A helical minibinder against an Alicyclobacillus sensor kinase domain

The starting design is a 71-residue minibinder that lays its first and third helices against a largely helical target, the SpoOB-type alpha-helical domain of an Alicyclobacillus sensor kinase. All structures and outcomes here are predictions, with no affinity measurements behind them.

The target sequence is: MQDKLSWFRGHRHEVLNKLQLIRAYMQMNRLESALEHIDQLSIWLRSLSELQNSQIPDPVIEVFAECSYLQCEFISQINEVTHLFGLDTLICTLIELNNFANQYLHKPLTIKTKKSLDTLQLFFILPMKLQYEYLEWIKEMEIKLSKLMQPLFHVQFE

The starting binder is: SDEIKKILSKKVRERLIALLRELKNFIIKFFPEDSEDAEAVIAFLDSAIAPLEGGGDPEEVVEKLEKFFDI

In silico complex, binder last:
């Protein structure tokens, strides 16, 4: 019980910051901006709820809870997917993606997840404008993820 | 423009209700039903949803949420 409350307390600052921004937009009568941030917070919370219903290991779920610039979208149900040897690399990569989305996109990054046969597929959705500026970084990430034996890292542009 | 503002204000209330319901579902799922802390958070969220359903000022509701999370 305290571990679950610890998770909630650890994320209250991000929720609070988003609420303060939402109210500021309302005060400035910028209601479209307020809506955008309400939706971002809603999508992030839904991502966490869906991750809890998945078979994804708890340490990975906690990373998504700490990373407000990452959100999961499930294309298919996920069975047990990750060996213990690979979790540290996956976790570090997810944190790096969150920092990338924070620093360069300034908006949440959607990671679509799908399991096909014995492979977990992660689809990293990037804005079209940024695709070639980050090609080397994307290649480095695909190499890191290939060492997990299972996950396939894909870049999708939209 | 008054019609656009009216539509946007209604959308803001509706999306804020959806956000609060998502948070409520999250709390229910993470905590045992008889948890006193979870019951208090759920009751607070219900008290924030009700004014929004009645056409209340969403800015006032968000301010209450901020104070709740600040402590």
């Amino acid at each position: 019980m305290q571990d679950k409350l610890s998770w909630f307390r650890g994320h209250r600052h991000e929720v609070l910051n988003k609420l303060q921004l939402i109210r500021a937009y309302m005060q400035m009568n910028r209601l479209e901006s307020a809506l955008e941030h309400i939706d971002q917070l809603s999508i992030w919370l839904r991502s966490l709820s869906e991750l809890q219903n998945s078979q994804i290991p708890d340490p990975v779920i906690e990373v998504f809870a700490e990373c407000s610039y990452l959100q999961c979208e499930f294309i298919s149900q996920i069975n047990e997917v990750t060996h213990l040897f690979g979790l540290d690399t996956l976790i570090c990569t997810l944190i790096e993606l969150n920092n990338f989305a924070n620093q360069y996109l300034h908006k949440p990054l959607t990671i679509k997840t799908k399991k096909s046969l014995d492979t977990l597929q992660l689809f990293f959705i990037l804005p079209m404008k940024l695709q070639y500026e980050y090609l080397e970084w994307i290649k480095e990430m695909e190499i890191k993820l290939s060492k997990l034996m299972q996950p396939l890292f894909h870049v999708q542009f939209e | 423009s008054d019609e656009i503002k009216k539509i946007l204000s209604k959308k803001v209330r509706e999306r804020l209700i959806a956000l609060l319901r998502e948070l409520k579902n999250f709390i229910i799922k993470f905590f045992p039903e008889d948890s006193e802390d979870a019951e208090a958070v759920i009751a607070f969220l219900d008290s924030a949803i009700a004014p929004l359903e009645g056409g209340g000022d969403p800015e006032e509701v968000v301010e209450k949420l901020e104070k709740f999370f600040d402590i």

Along the binder's first helix, L8, V12, L16, L19 and L23 follow a hydrophobic stripe formed by target L31, L35, I38, L41 and L45, while binder R15 pairs with target D39. Farther along, the binder's F26, I27 and F30 meet the area around target W7 and F8. The third helix covers target L16, L19 and R23, with binder E66 forming a salt bridge to that arginine.

The first mutant swaps E to D at position 22 and F to Y at position 26, and it ranks higher. The binder's E22 lay against target L45 and R46, hydrogen-bonding to the arginine's backbone. The shorter D22 forms a salt bridge with R46 and a hydrogen bond to target S42. At 26, the ring trades target W7 for H11, L45 and Q52 while keeping L48, and a tyrosine plausibly suits that partly polar setting. Either swap could carry the gain, and both enter the parent sequence, the design on which further mutants are built.

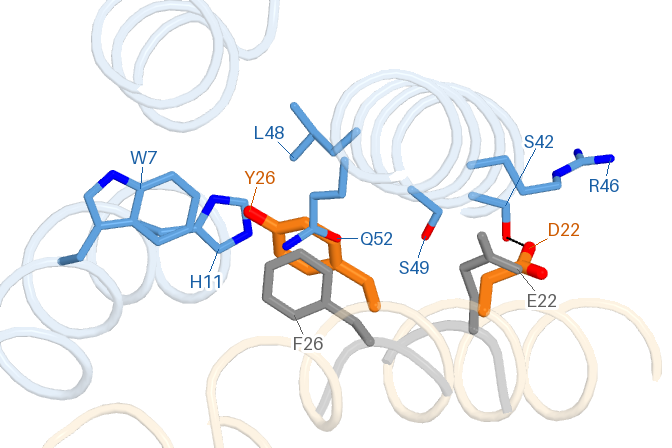
F to Y at 26 and E to D at 22 beside target W7, H11, S42, R46, L48 and Q52, with old side chains gray, new ones orange and target residues blue. Only one of the repeated predictions is pictured each time, with dashes for its possible hydrogen bonds; the text follows the consensus of the predictions, so the two can differ.

Swapping L to I at position 16 and Y to I at position 26 is expected to hurt. Either residue at 16 touches target I38. The binder's I26 reaches target L45, L48 and S49 but gives up H11 and Q52, which suggests that a compact aliphatic group cannot span the site as the ring does.

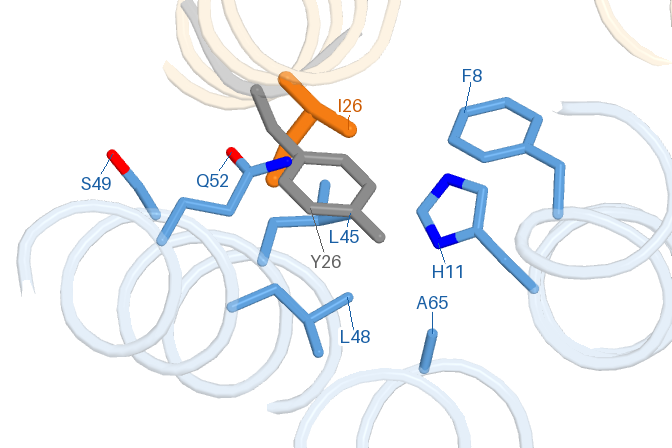
Y to I at 26, with target H11, L45, L48, S49 and Q52.

With L to N at position 19 and K to Q at position 29, the design ranks far lower. The binder's N19 keeps the leucine's neighbors, target I38, L41 and S42, and even hydrogen-bonds to the serine. That bond probably does not repay the cost of putting an amide against hydrophobic side chains. Binder position 29 also changes partners, from target Q52 and N53 to S49, and may share the blame.

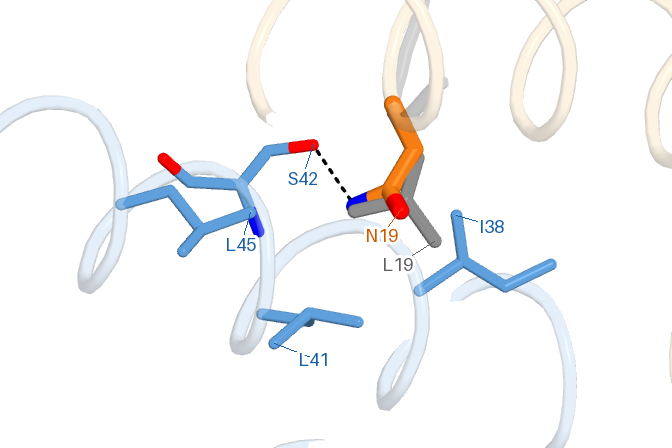
L to N at 19, among target I38, L41, S42 and L45.

The next mutant, F to K at position 30 with E to D at position 66, is predicted to strengthen binding. The binder's F30 rested on target W7, whereas K30 runs along target Q52 and finds a complementary charge in target E62. D66 retains the salt bridge to target R23 and trades the glutamate's broader packing for a hydrogen bond to target Q20. Binder E63 now pairs with R23 too. Better polar pairing may explain the gain, though the two swaps cannot be separated. Both join the parent sequence.

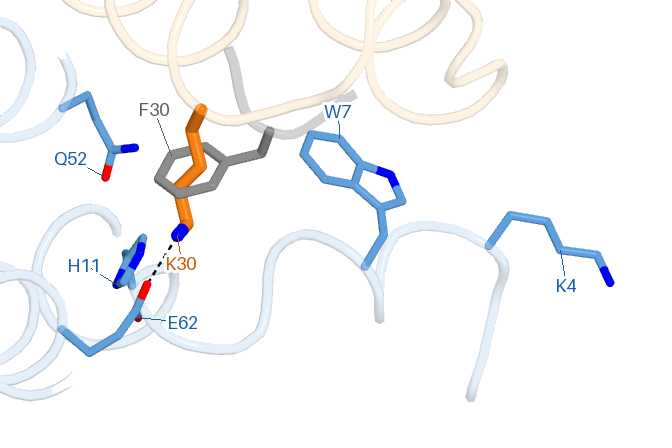
F to K at 30, with target K4, W7, H11, Q52 and E62.

E to K at position 59 together with F to S at position 68 is predicted to be very damaging. The binder's K59 keeps the glutamate's contact with target Q27 and adds M26, but binder L65 and F69 both lose target L19. Position 68 has no lasting contact with the target in either form, so any harm there may come from weakening the binder's own packing.

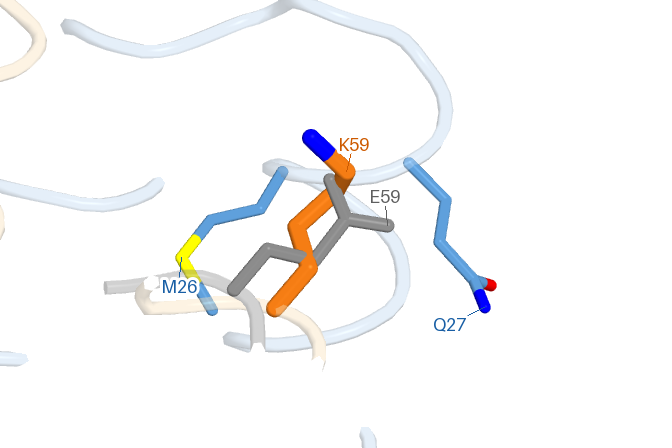
E to K at 59, beside target M26 and Q27.

Changing L to Q at position 19 and N to F at position 25 is expected to hurt badly. The model cannot place this mutant reliably, so its contacts cannot be read. The binder's N25 only grazed target S49, while L19 was seated against target I38, L41 and S42, making a polar group at 19 the likelier culprit.

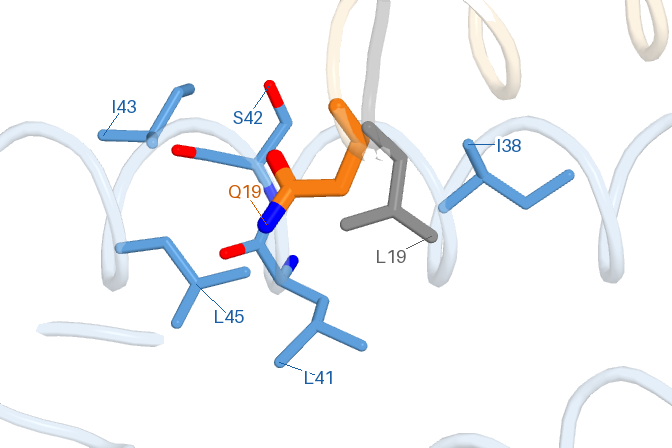
L to Q at 19, laid onto the earlier design's pose, with target I38, L41, S42 and L45.

A mutant with D to E at position 37 and F to L at position 68 ranks lower. On the binder's second helix, residue 37 leaves target K4 and forms a salt bridge with target R9. L68, like the phenylalanine, makes no persistent target contact. The binder loses Y26's hydrogen bond to target H11 and D70's contact with target L16, so a new salt bridge is no guarantee of improvement.

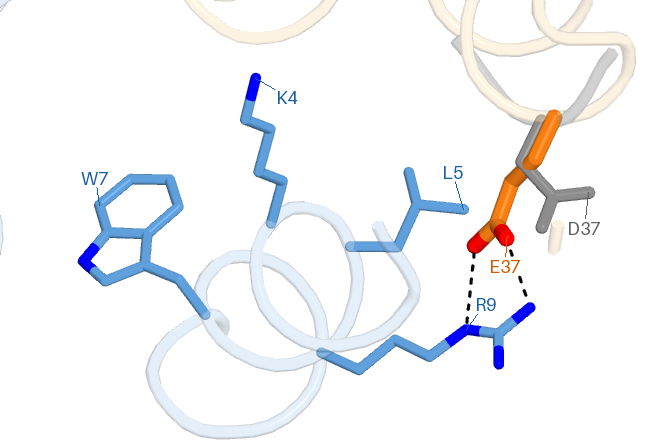
D to E at 37, near target K4, W7 and R9.

L to F at position 23 and I to D at position 27 are together predicted to weaken binding sharply. The binder's F23 keeps target L45 and adds V15. D27 hydrogen-bonds to target H11, which binder Y26 no longer does, and abandons the isoleucine's contacts with target W7 and F8. A carboxylate seems a poor substitute beside those rings, although the larger residue at 23 may also crowd the site.

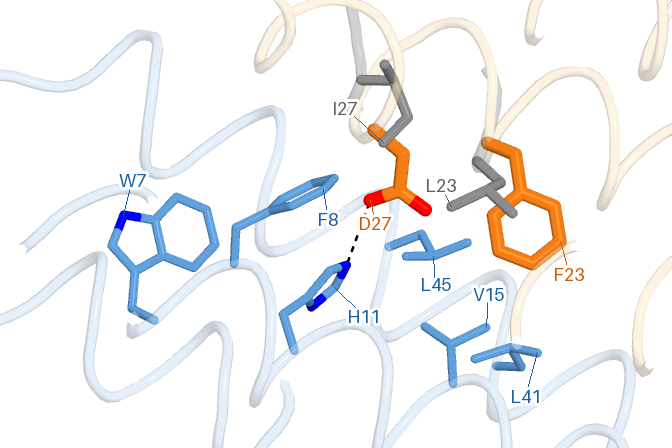
I to D at 27 and L to F at 23, with target W7, F8, H11, V15 and L45.

Swapping K to Y at position 30 and E to M at position 63 ranks below the parent sequence. The binder's Y30 touches target K4, W7 and Q52, much as the original phenylalanine did, but the salt bridge to target E62 is gone. M63 still lies against target R23 without being able to pair with its charge, and binder D66 loses its bond to target Q20. The added hydrophobic surface apparently does not make up for these polar losses.

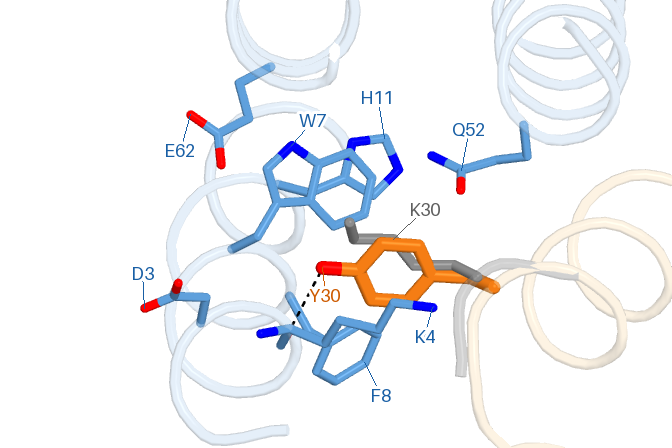
K to Y at 30, with target K4, W7, Q52 and E62.

The combination of D to E at position 22 and D to Q at position 37 ranks much lower. Restoring the binder's glutamate preserves the salt bridge to target R46 and adds contact with L45, but forfeits the hydrogen bond to S42. Binder Q37 moves from target K4 to W7. Side-chain length at 22 may matter, though these modest changes do not fully explain so large a drop.

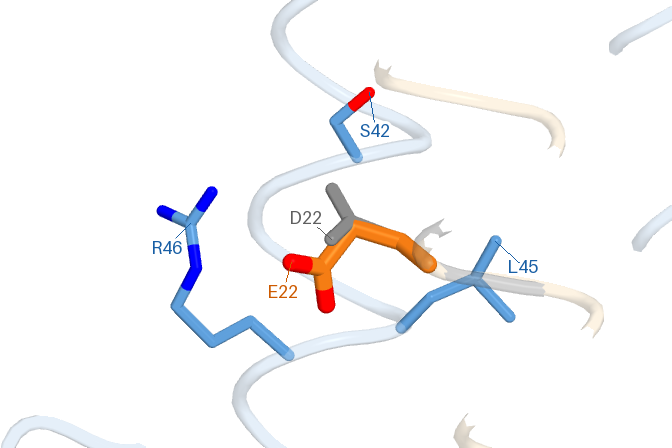
D to E at 22, beside target S42, L45 and R46.

P to L at position 58 with F to W at position 69 is predicted to weaken binding greatly. The binder's L58 makes fuller contact with target M26 than the proline did, while W69 leaves target L19 for R12 and L16. On the first helix, binder D22 and Y26 lose their hydrogen bonds to target S42 and H11. Added bulk may shift how the whole binder sits.

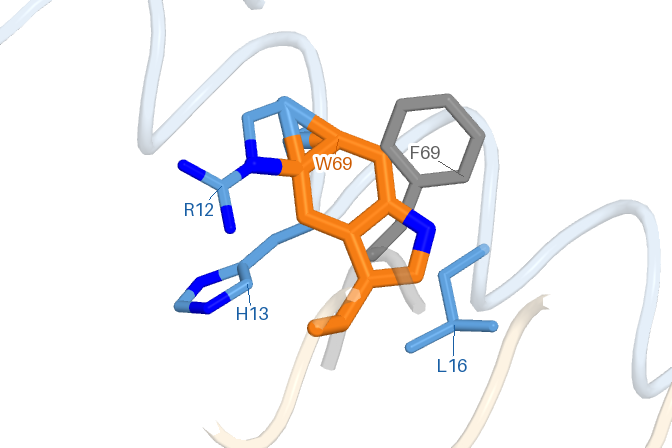
F to W at 69, with the old binder laid onto the new pose beside target R12, H13 and L16.

Next come Y to G at position 26 and E to L at position 59, a pair expected to hurt severely. Without its ring, binder position 26 loses target H11 and L48 and only brushes Q52. Glycine also tends to destabilize a helix. Binder L59 touches target M26 and Q27, as the lysine did, and the binder's nearby E63 salt bridge and D66 hydrogen bond disappear.

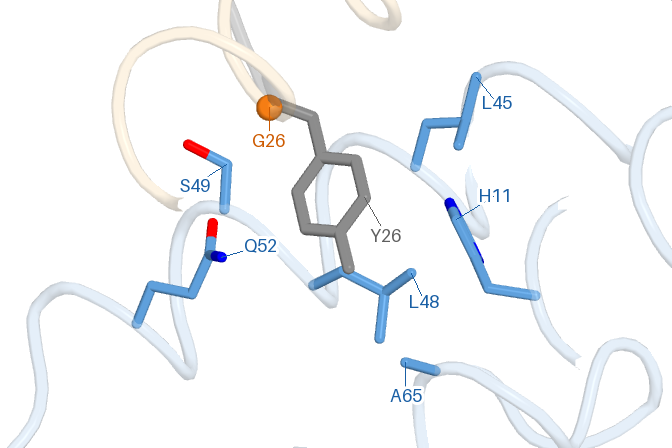
Y to G at 26, with target H11, L45, L48 and Q52.

L to I at position 19 plus E to R at position 63 ranks far below the parent sequence. The binder's I19 touches the same target residues as leucine, yet neighboring D22 loses both target S42 and R46, perhaps because the branched side chain seats the helix differently. Binder R63 replaces a salt bridge with like charge against target R23, another plausible cause.

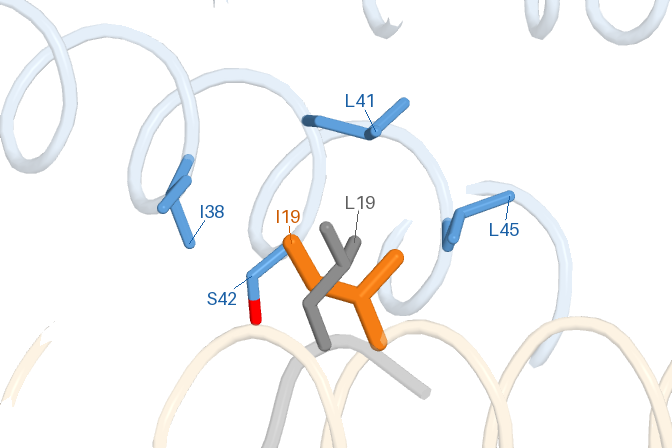
L to I at 19, among target I38, L41, S42 and L45.

Replacing Y with N at position 26 and F with E at position 31 is predicted to be highly damaging. The binder's N26 hydrogen-bonds to the target backbone at L45 and S49, but no longer reaches H11, L48 or Q52. In the binder's loop, E31 gives up target W7 and finds no stable partner. Losing aromatic packing at both places probably outweighs the new bonds.

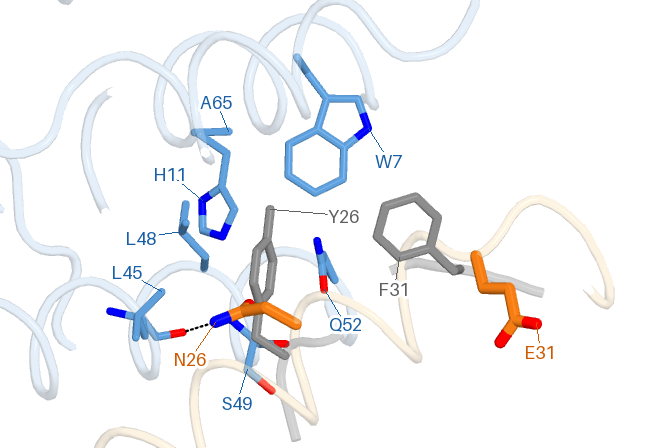
Y to N at 26 and F to E at 31, with target W7, H11, L45, L48, S49 and Q52.

With K to L at position 5 and D to Y at position 22, the mutant ranks much lower. Binder position 5 only skims target N29 and L31 either way. Y22 lies against target R46 without the salt bridge or the bond to S42, and the binder also loses its L19 contact with target I38 and its Y26 contacts with target H11. This points toward a small acid at 22.

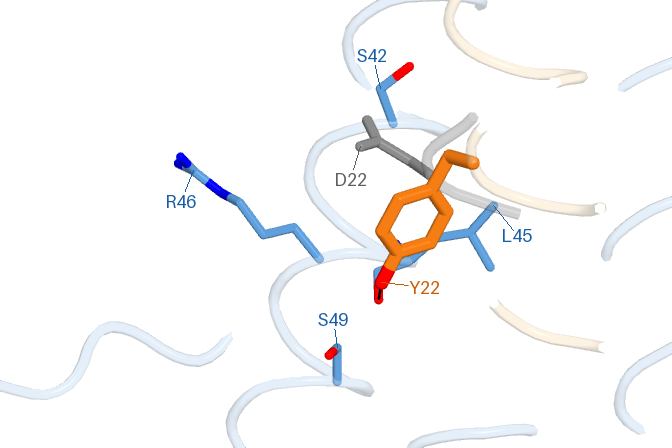
D to Y at 22, beside target S42, L45, R46 and S49.

K to S at position 5 with F to K at position 69 is predicted to be tolerated, ranking about level with the parent sequence, which stays unchanged. The binder's S5 remains peripheral. K69 gives up target L19 and just grazes R12 and L16, and binder D66 loses its salt bridge to target R23. Small gains, such as binder L23 meeting target V15, may compensate, but the contacts do not clearly explain the tie.

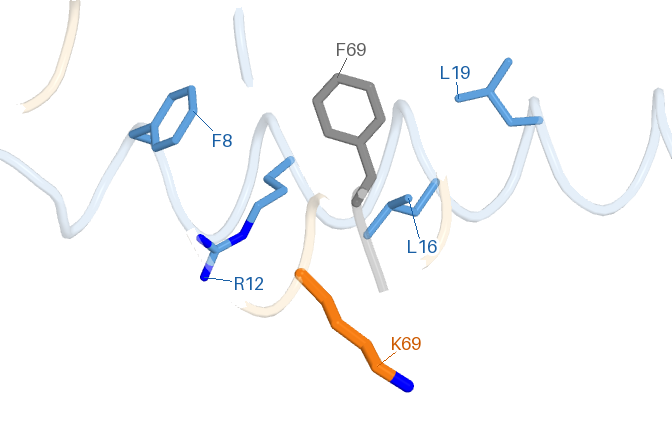
F to K at 69, with target F8, R12, L16 and L19.

The best design overall carries E to D at 22, F to Y at 26, F to K at 30 and E to D at 66. It ranks far higher than the start, and its interface is modelled with confidence.

Its sequence is: SDEIKKILSKKVRERLIALLRDLKNYIIKKFPEDSEDAEAVIAFLDSAIAPLEGGGDPEEVVEKLDKFFDI

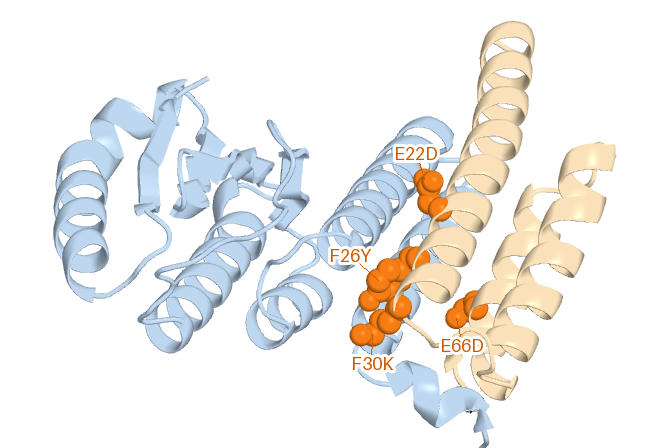
The whole final complex, with the target pale blue, the binder pale orange and side chains that differ from the start as orange spheres.

The predictions favor a hydrophobic first-helix face bordered by well-matched polar groups, though paired swaps make each single preference an inference. Binder L8, V12, L19 and L23 cover the target's stripe from L31 to L45, with leucine the preferred residue tried at 19. Binder I27 and F31 supply nonpolar cover around target W7 and F8, and tyrosine at 26 spans target H11, L48 and Q52. Around these, the favored binder has a short acid at 22 for target S42 and R46, lysine at 30 for target E62, and acids at 63 and 66 for target R23. It also retains R15 opposite target D39, although that position was never varied.

The predictions argue against polar residues at binder positions 19, 27 and 31, removing the ring at 26, lengthening residue 22, and placing positive charge opposite target R23. Binder D37, E59 and F68 are safer left alone, even though F68 has no lasting target contact. Positions 5 and 69 appear to allow some latitude, but the mutants with leucine at 5 or tryptophan at 69 both rank far lower.